Design review of a minibinder against a BLUF domain-containing protein

The binder covered a largely hydrophobic surface of its target, a BLUF domain-containing protein. On one side, a helix presented leucines and isoleucines bordered by charged residues. From there the surface ran across a loop bearing tryptophan, glutamine and aspartate to a helix near the C-terminus.

Target sequence: MSLFRIVYVSDAVGDAGVGLLPLIDIIGASDRNNRRDHVTGVLMRHDGRFFQAIEGARVDLDRLLGRLRADRRHTNIRILADLVIDQRLFPGWAMAQMDASPGLERLLSEGLDHPSASASADRIVSEASRSLAAVS

The binder had 78 residues in three helices, with the first supplying most of the starting interface and the second the remainder.

Starting design: NKEEEELEFLRTGLRIFRLRVKQLKKLGSSEEEFEDLFEERKEALEILRKKFGKTEAIEEMMKEFEEDIEREEEEVRQ

Predicted structure:
Amino acid sequence: MSLFRIVYVSDAVGDAGVGLLPLIDIIGASDRNNRRDHVTGVLMRHDGRFFQAIEGARVDLDRLLGRLRADRRHTNIRILADLVIDQRLFPGWAMAQMDASPGLERLLSEGLDHPSASASADRIVSEASRSLAAVS
Amino acid sequence: NKEEEELEFLRTGLRIFRLRVKQLKKLGSSEEEFEDLFEERKEALEILRKKFGKTEAIEEMMKEFEEDIEREEEEVRQ
């Protein structure tokens, strides 16, 4: 079975983009579901957007993406990457929540609406993975 | 049941808090950034204390969360 990573950005709806309590709710449900389905990943929230990377088997990621598209807390899901991968970048993290570091803020705000959005997404994912490894 | 959901919510919040503290420490963040984080979490716990049930388990989890915040505050100020 091949392993995949999907990376997307979306627009948060209402308080989901800023409130701590909605964020806790999102992360809790994600952690529970992803542990069940052997999915790993990271979620960032910045400037009213969600940026997420998810890793797992094709069928599990496609089912999760279906749920994400039905989730009314965000809209305008844009797939930035859908890759076959050799190993997980977020092993042990059913859903890590990270805030943007100063170096990533501009990429999250501006770099994902540009022709180079894929490269920006790669940089964000790589930095998030490195940061999580450093605090594990 | 409602208590289990409330406990899971608090555990998730504590896990997010602990990770955020580690991230701020790794980034060499300012005392002000830490204080903003601590204030936000204290305010959230006040809201939840009014909203959630008053069971022993809930009160113990909220107390654990509050103590964790206080411990990190003391560490940052040293």

All structures and binding effects described here were computed, and none was tested by experiment. Each design was made from, and compared with, the best sequence up to that point, called the parent sequence. All mutations were in the binder.

1. Arginine 20, in the first helix, was changed to glutamine. The arginine had rested against target Asp99 and formed a salt bridge with it. The mutation was expected to lower affinity for the target greatly and was not kept. No reliable bound arrangement emerged, so it could only be inferred that the starting sequence depended on this charge pair to hold its position.

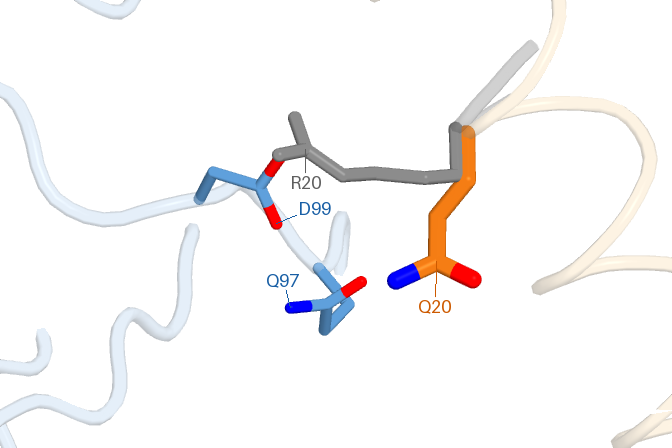
Arginine 20 to glutamine, with the old side chain in gray, the new one in orange, and target Gln97 and Asp99 in blue. Dashes in these pictures mark polar contacts in a single prediction; only those that persist from model to model count as bonds in the text.

2. Arginine 20 to glutamine was combined with leucine 27 to alanine, farther along the first helix. The arginine had paired with target Asp99, and the leucine had lain against target Ser101. This variant was predicted to associate far less readily than the parent sequence and was dropped. Gln20 only grazed target Gln97 and Asp99, and Ala27 made no lasting contact. Binder Gln23 gained a hydrogen bond to the backbone of target Asp99, which apparently did not offset the losses.

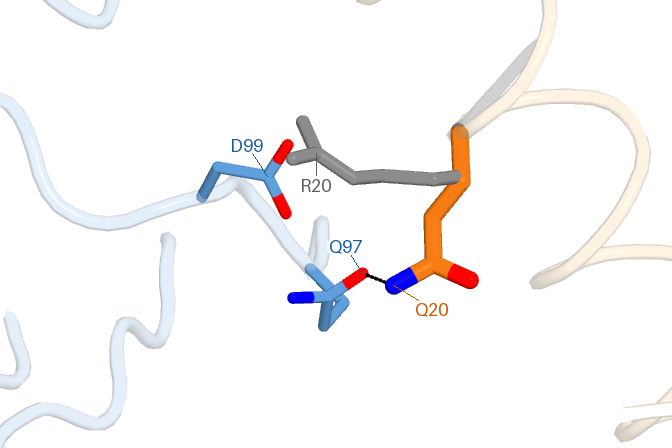
Arginine 20 to glutamine, beside target Gln97 and Asp99.

3. Threonine 12 to leucine was paired with leucine 27 to asparagine, both in the first helix. Thr12 had sat against target Ile24, Ile27 and Gly28, and Leu27 against target Ser101. Of the two sequences, the better predicted binder was by far the parent, which was retained. The variant could not be placed on the target with confidence. Leucine may have been too bulky where the helices approached at target Gly28, but neither mutation was tested alone.

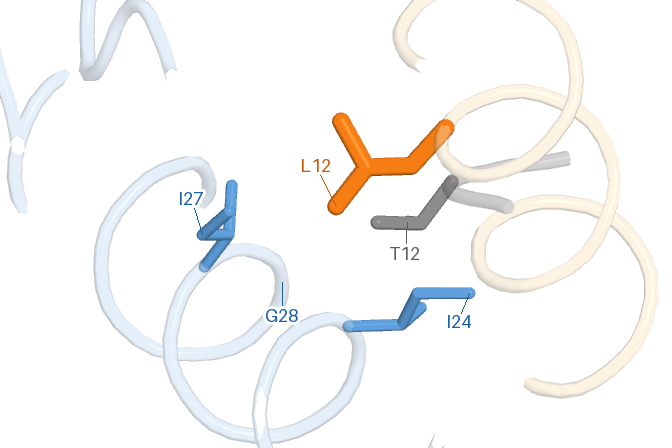
Threonine 12 to leucine, with target Ile24, Ile27 and Gly28.

4. Leucine 27 to alanine was made alone, shortening the side chain that had met target Ser101. With this mutation, the binder was expected to hold the target about as before, and the parent sequence stood. Ala27 had no persistent partner, suggesting that the leucine's contact with a small polar residue was worth little and that the loss in design 2 came mainly from position 20.

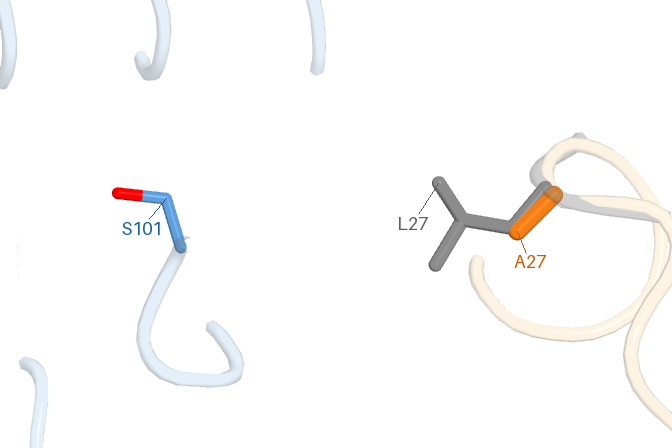
Leucine 27 to alanine, next to target Ser101.

5. Arginine 20 to proline came with glutamate 40 to glutamine. Arg20 had formed the salt bridge to target Asp99, while Glu40, in the second helix, had touched target Leu20. The predicted outcome was a greatly destabilized complex, and the design was discarded. Its contacts could not be modelled reliably. Proline removed the charge and, lacking a backbone amide hydrogen, probably disturbed the first helix, though Gln40 may also have contributed.

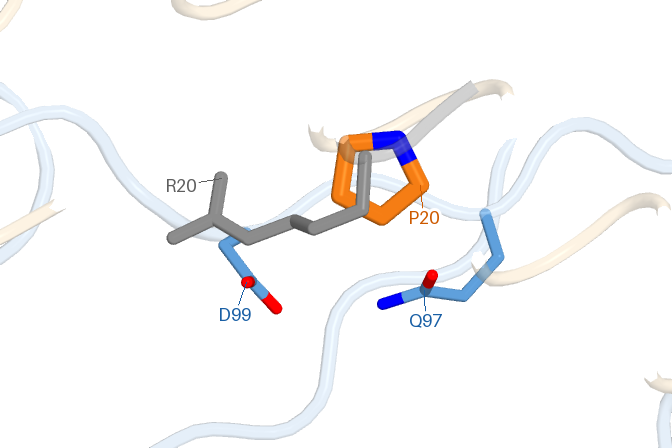
Arginine 20 to proline, near target Gln97 and Asp99.

6. Phenylalanine 9 to tyrosine was combined with arginine 41 to phenylalanine. Phe9, in the first helix, had covered target Leu21, Ile24 and Asp25, and Arg41, in the second, had leaned on target Leu20. The pair was expected to lower affinity and was not kept. Both new rings retained those partners, and Tyr9 added a hydrogen bond to the backbone of target Leu21, a residue that binder Ile47 now also reached. However, binder Lys26 and Leu27 lost target Ala134 and Ser101, suggesting a shift that loosened the far end of the interface.

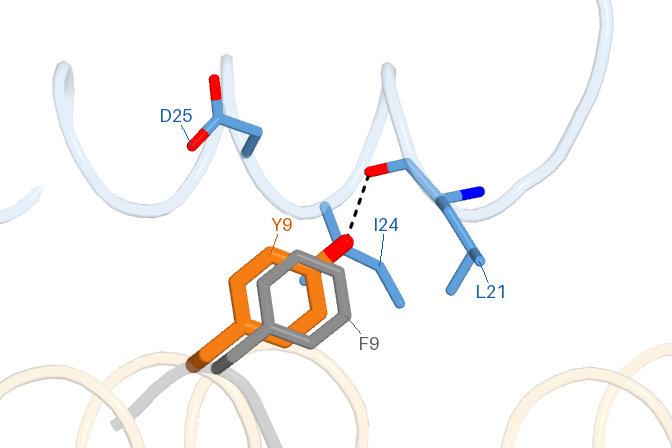
Phenylalanine 9 to tyrosine, with target Leu21, Ile24 and Asp25.

7. Lysine 26, late in the first helix, was changed to tyrosine. The lysine had touched target Ala134. This variant was predicted to associate more readily than the parent sequence and replaced it. Tyr26 spread across target Ser131, Ala134 and Val135, and binder Gln23 gained a hydrogen bond to the backbone of target Asp99. A broad ring probably covered these small, uncharged side chains better than a flexible, charged lysine had.

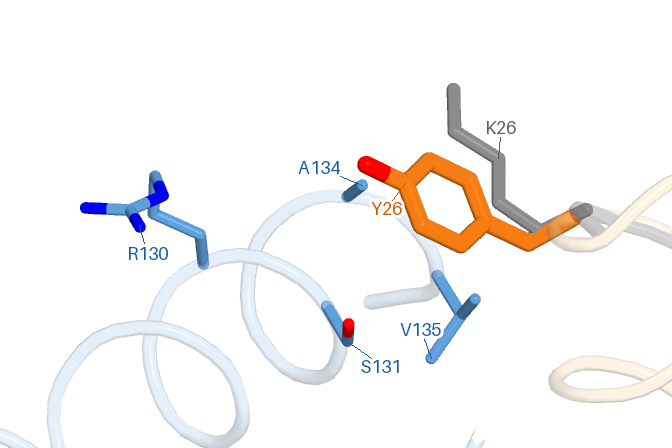
Lysine 26 to tyrosine, with target Arg130, Ser131, Ala134 and Val135.

8. Arginine 20 to glutamine was paired with arginine 41 to tyrosine. In the parent sequence, Arg20 had a hydrogen bond to target Gln97 as well as its salt bridge to target Asp99, and Arg41 lay on target Leu20. Of the two sequences, the better predicted binder was the variant, which became the parent, carrying Gln20, Tyr26 and Tyr41. Gln20 kept the hydrogen bond without the salt bridge, and Tyr41 rested on target Leu20, a plausible partner for an aromatic ring. Since glutamine had been costly in designs 1 and 2, one or both tyrosines probably made the charge pair dispensable. Neither new mutation could be credited alone.

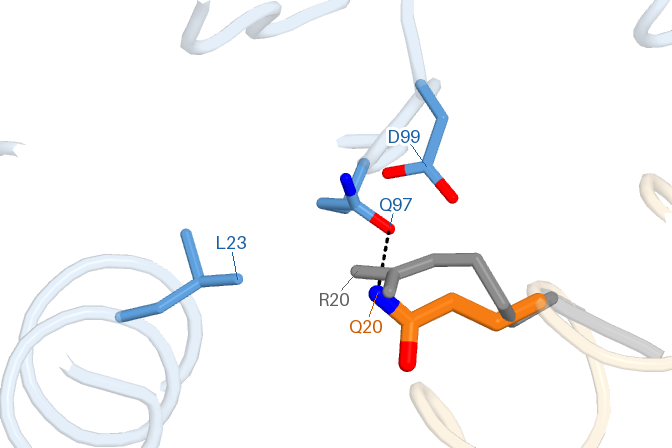
Arginine 20 to glutamine, with target Leu23, Gln97 and Asp99.

9. Arginine 15 to glutamate reversed a charge in the first helix that had paired with target Asp31. With this mutation, the binder was expected to bind about as before, and the parent sequence stayed. Glu15 found no stable partner, while binder Glu8 settled against target Arg32 in a salt bridge. The original pair may have been worth little, as is common for charges exposed to water.

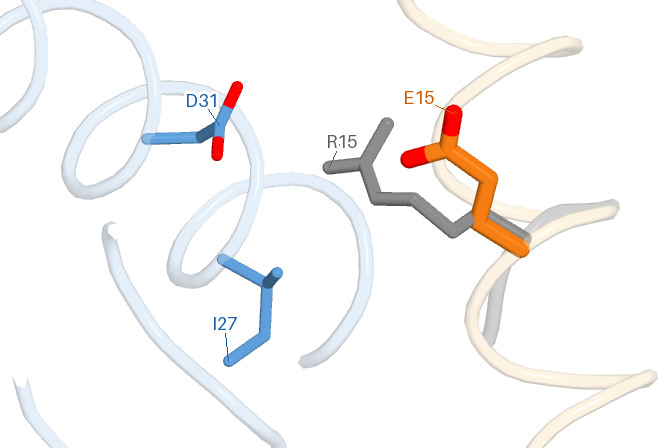
Arginine 15 to glutamate, near target Ile27 and Asp31.

10. Phenylalanine 9 to isoleucine came with threonine 55 to glycine. Phe9 had covered target Leu21, Ile24 and Asp25, whereas Thr55 lay in a loop without regular target contact. The predicted outcome was a less stable complex, and neither mutation was kept. Ile9 only brushed target Ile24, although binder Ala44 now met target Leu20. Losing the ring's reach was the likelier cause, but added loop flexibility could not be excluded.

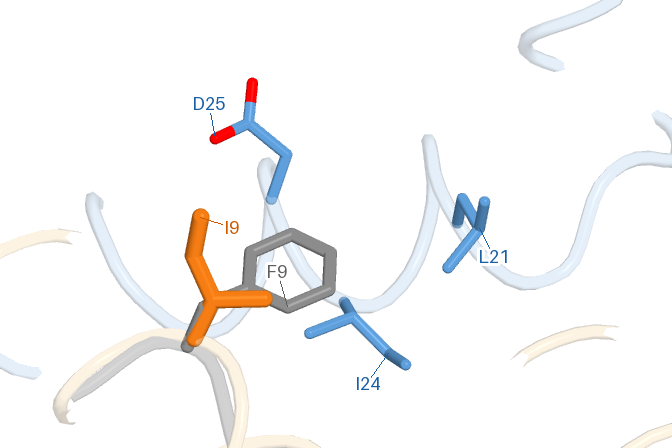
Phenylalanine 9 to isoleucine, with target Leu21, Ile24 and Asp25.

11. Arginine 15, the salt-bridge partner of target Asp31, was changed to histidine. The mutation was expected to leave affinity essentially intact and was not adopted. His15 lay against target Trp93 instead. Probably neither the charge pair nor the contact between rings contributed much.

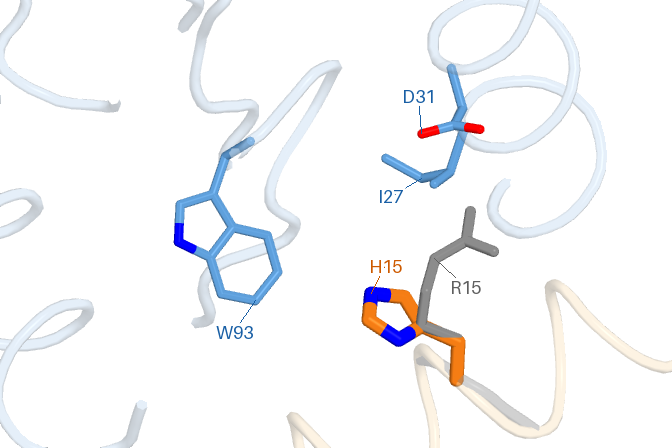
Arginine 15 to histidine, with target Ile27, Asp31 and Trp93.

12. Glutamate 8 to aspartate shortened an acidic side chain early in the first helix that, in the parent sequence, only skimmed target Arg32. The variant was predicted to associate about as readily as the parent, which was retained. Asp8 formed a salt bridge with target Arg32, and binder Leu27 reached target Pro102. These contacts at opposite ends of the interface were perhaps too exposed to matter.

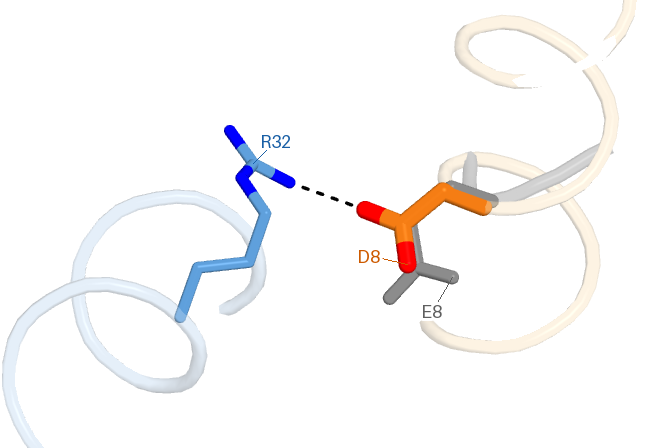
Glutamate 8 to aspartate, beside target Arg32.

13. Phenylalanine 9 to tyrosine was made alone, adding a hydroxyl to the ring that lay over target Leu21, Ile24 and Asp25. Of the two sequences, the better predicted binder was the parent, so it stayed. Tyr9 kept those contacts and again formed a hydrogen bond to the backbone of target Leu21. The contacts did not explain the loss, though the bond may not have repaid the cost of stripping water from the hydroxyl.

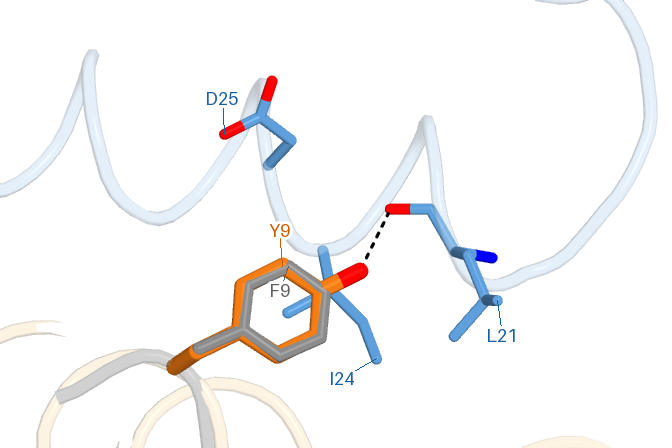
Phenylalanine 9 to tyrosine, beside target Leu21, Ile24 and Asp25.

14. Leucine 48, which touched target Leu21 from the second helix, was changed to methionine. With this mutation, the binder was expected to bind about as tightly as before, and the parent sequence stood. Met48 kept the same partner, and binder Ala44 closed on target Leu20. Either hydrophobic side chain seemed able to serve here.

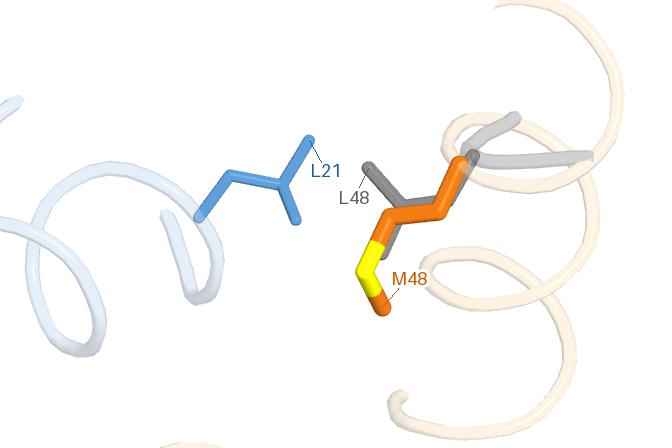
Leucine 48 to methionine, next to target Leu21.

15. Tyrosine 41 to alanine and alanine 44 to phenylalanine moved an aromatic ring about one turn along the second helix. Tyr41 had rested on target Leu20, and Ala44 had made only glancing contact with target Leu20 and Leu21. The predicted outcome was a severely destabilized complex, and the design was dropped. Ala41 scarcely reached target Leu20, while Phe44 pressed on target Leu20, Leu21 and Ile24. Binder Ile16 gained target Leu23, and binder Leu27 lost target Ser101. Removing the tyrosine, wedging a ring into a narrow space, or both could have been responsible.

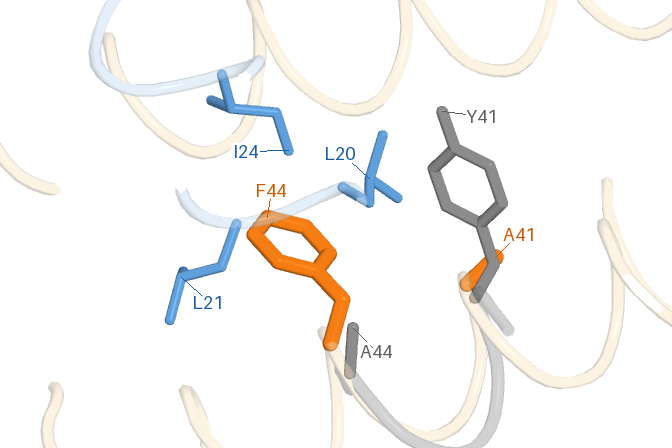
Alanine 44 to phenylalanine and tyrosine 41 to alanine, with target Leu20, Leu21 and Ile24.

16. Glutamate 75 to lysine reversed a charge in the third helix that had no sustained contact with the target. The mutation was expected to leave affinity about the same and was not carried forward. Lys75 also stayed clear of the target, presumably too distant for its charge to count.

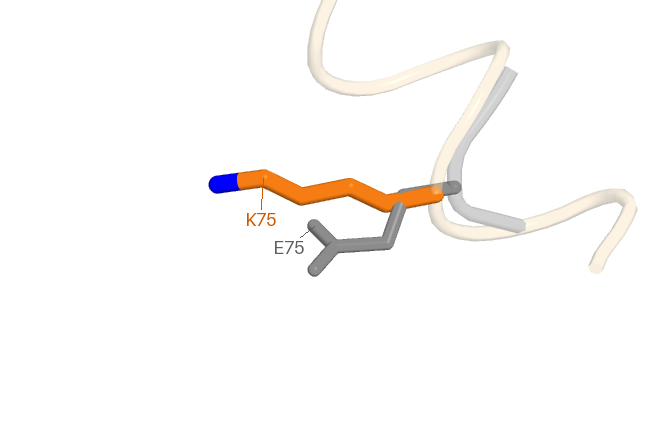
Glutamate 75 to lysine, with no target residue near enough to be drawn.

17. Leucine 27, which lay against target Ser101, was changed to valine. This variant was predicted to associate about as readily as the parent sequence, which was kept. The shorter Val27 only grazed target Ser101. As with alanine in design 4, giving up that contact appeared to cost little.

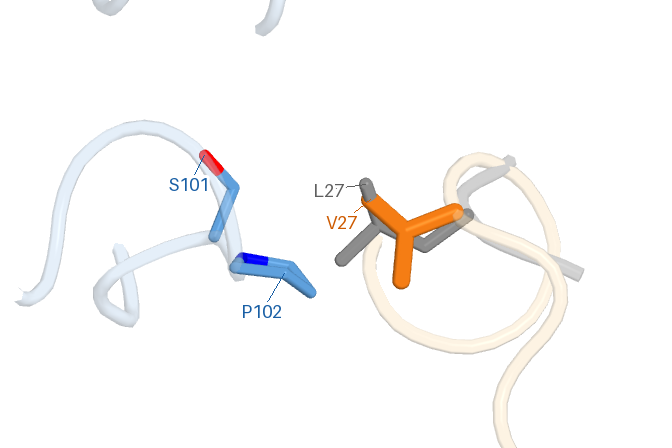
Leucine 27 to valine, near target Ser101 and Pro102.

18. Threonine 12 to serine was combined with glycine 13 to valine. Thr12 had fitted against target Ile24, Ile27 and Gly28, while Gly13 had lightly touched target Ile24. The better predicted binder was, by a wide margin, the parent sequence, and it remained. Ser12 left its hydrophobic partners to hydrogen-bond with target Asp31, and Val13 pressed on target Ile24. Binder Phe9 traded target Leu21 for Gly28, binder Ile16 lost target Ile24, and binder Tyr26 lost target Ser131. Binder Leu19 reached target Ala96, and binder Arg15 approached the like charge of target Arg35. The whole helix seemed to have slipped, through added bulk at position 13, the missing methyl group at 12, or both.

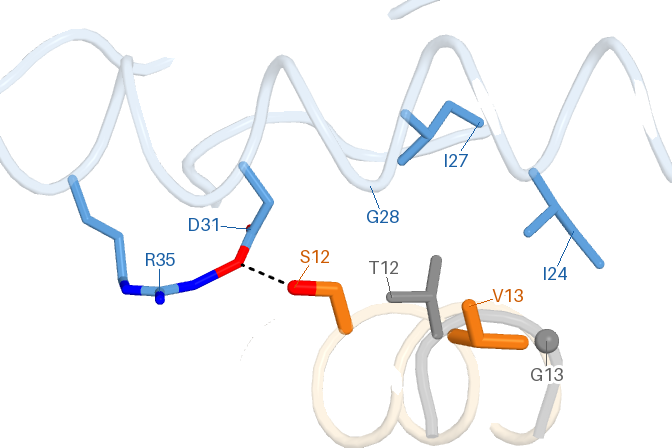
Threonine 12 to serine and glycine 13 to valine, with target Ile24, Ile27, Gly28, Asp31 and Arg35.

19. Arginine 15 to glycine came with tyrosine 26 to phenylalanine. Arg15 had paired with target Asp31, and Tyr26 had covered target Ser131, Ala134 and Val135. With both mutations, the binder was expected to bind about as before, and the parent sequence was retained. Gly15 had no lasting contact, while Phe26 held target Ala134 and Val135 without Ser131. This suggested that the ring mattered more than its hydroxyl, and again that position 15 contributed little.

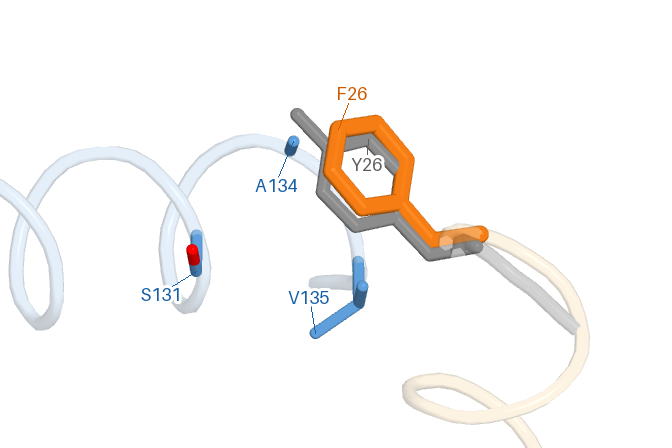
Tyrosine 26 to phenylalanine, with target Ser131, Ala134 and Val135.

The best sequence overall was design 8, which carried arginine 20 to glutamine, lysine 26 to tyrosine and arginine 41 to tyrosine. It was predicted to bind far better than the starting design, and its interface was modelled with confidence.

Final design: NKEEEELEFLRTGLRIFRLQVKQLKYLGSSEEEFEDLFEEYKEALEILRKKFGKTEAIEEMMKEFEEDIEREEEEVRQ

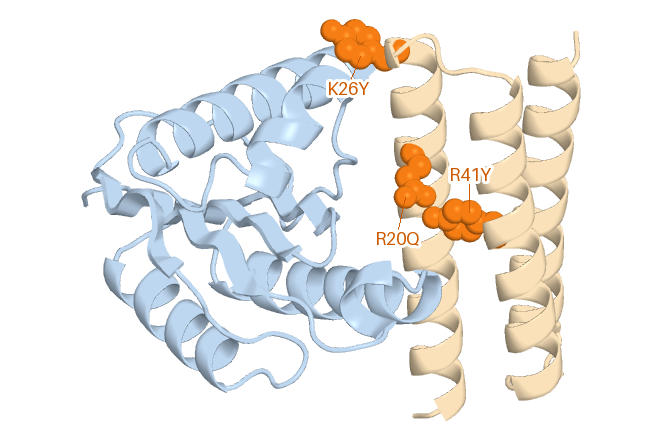
The final complex, with the target in pale blue, the binder in pale orange and the side chains that differ from the start as orange spheres.

The predictions favored a binder that covered hydrophobic surface at both ends of the site. At one end, binder Phe9, Thr12 and Ile16 fitted the patch formed by target Leu21, Ile24 and Ile27, supported by Tyr41 on target Leu20 and by leucine or methionine at position 48 on target Leu21. At the other, they favored an aromatic ring at binder position 26 over target Ala134 and Val135. Between these, binder Gln20 hydrogen-bonded to target Gln97, although glutamine was favored there only alongside both tyrosines. Binder Leu19 lay on target Trp93 and Leu132, and binder Gln23 bonded to the target loop's backbone, but like Ile16 they were never varied. Binder positions 8, 15, 27 and 75 tolerated single changes without predicted gain.

The predictions argued against tyrosine at binder position 9 and against removing Arg20 from the otherwise unchanged starting design. Less certainly, because the mutations came in pairs, they disfavored isoleucine at 9, leucine or serine at 12, proline at 20, alanine at 41, and added bulk at 13 or 44. Overall, they favored close nonpolar fit over additional hydrogen bonds or salt bridges at the rim.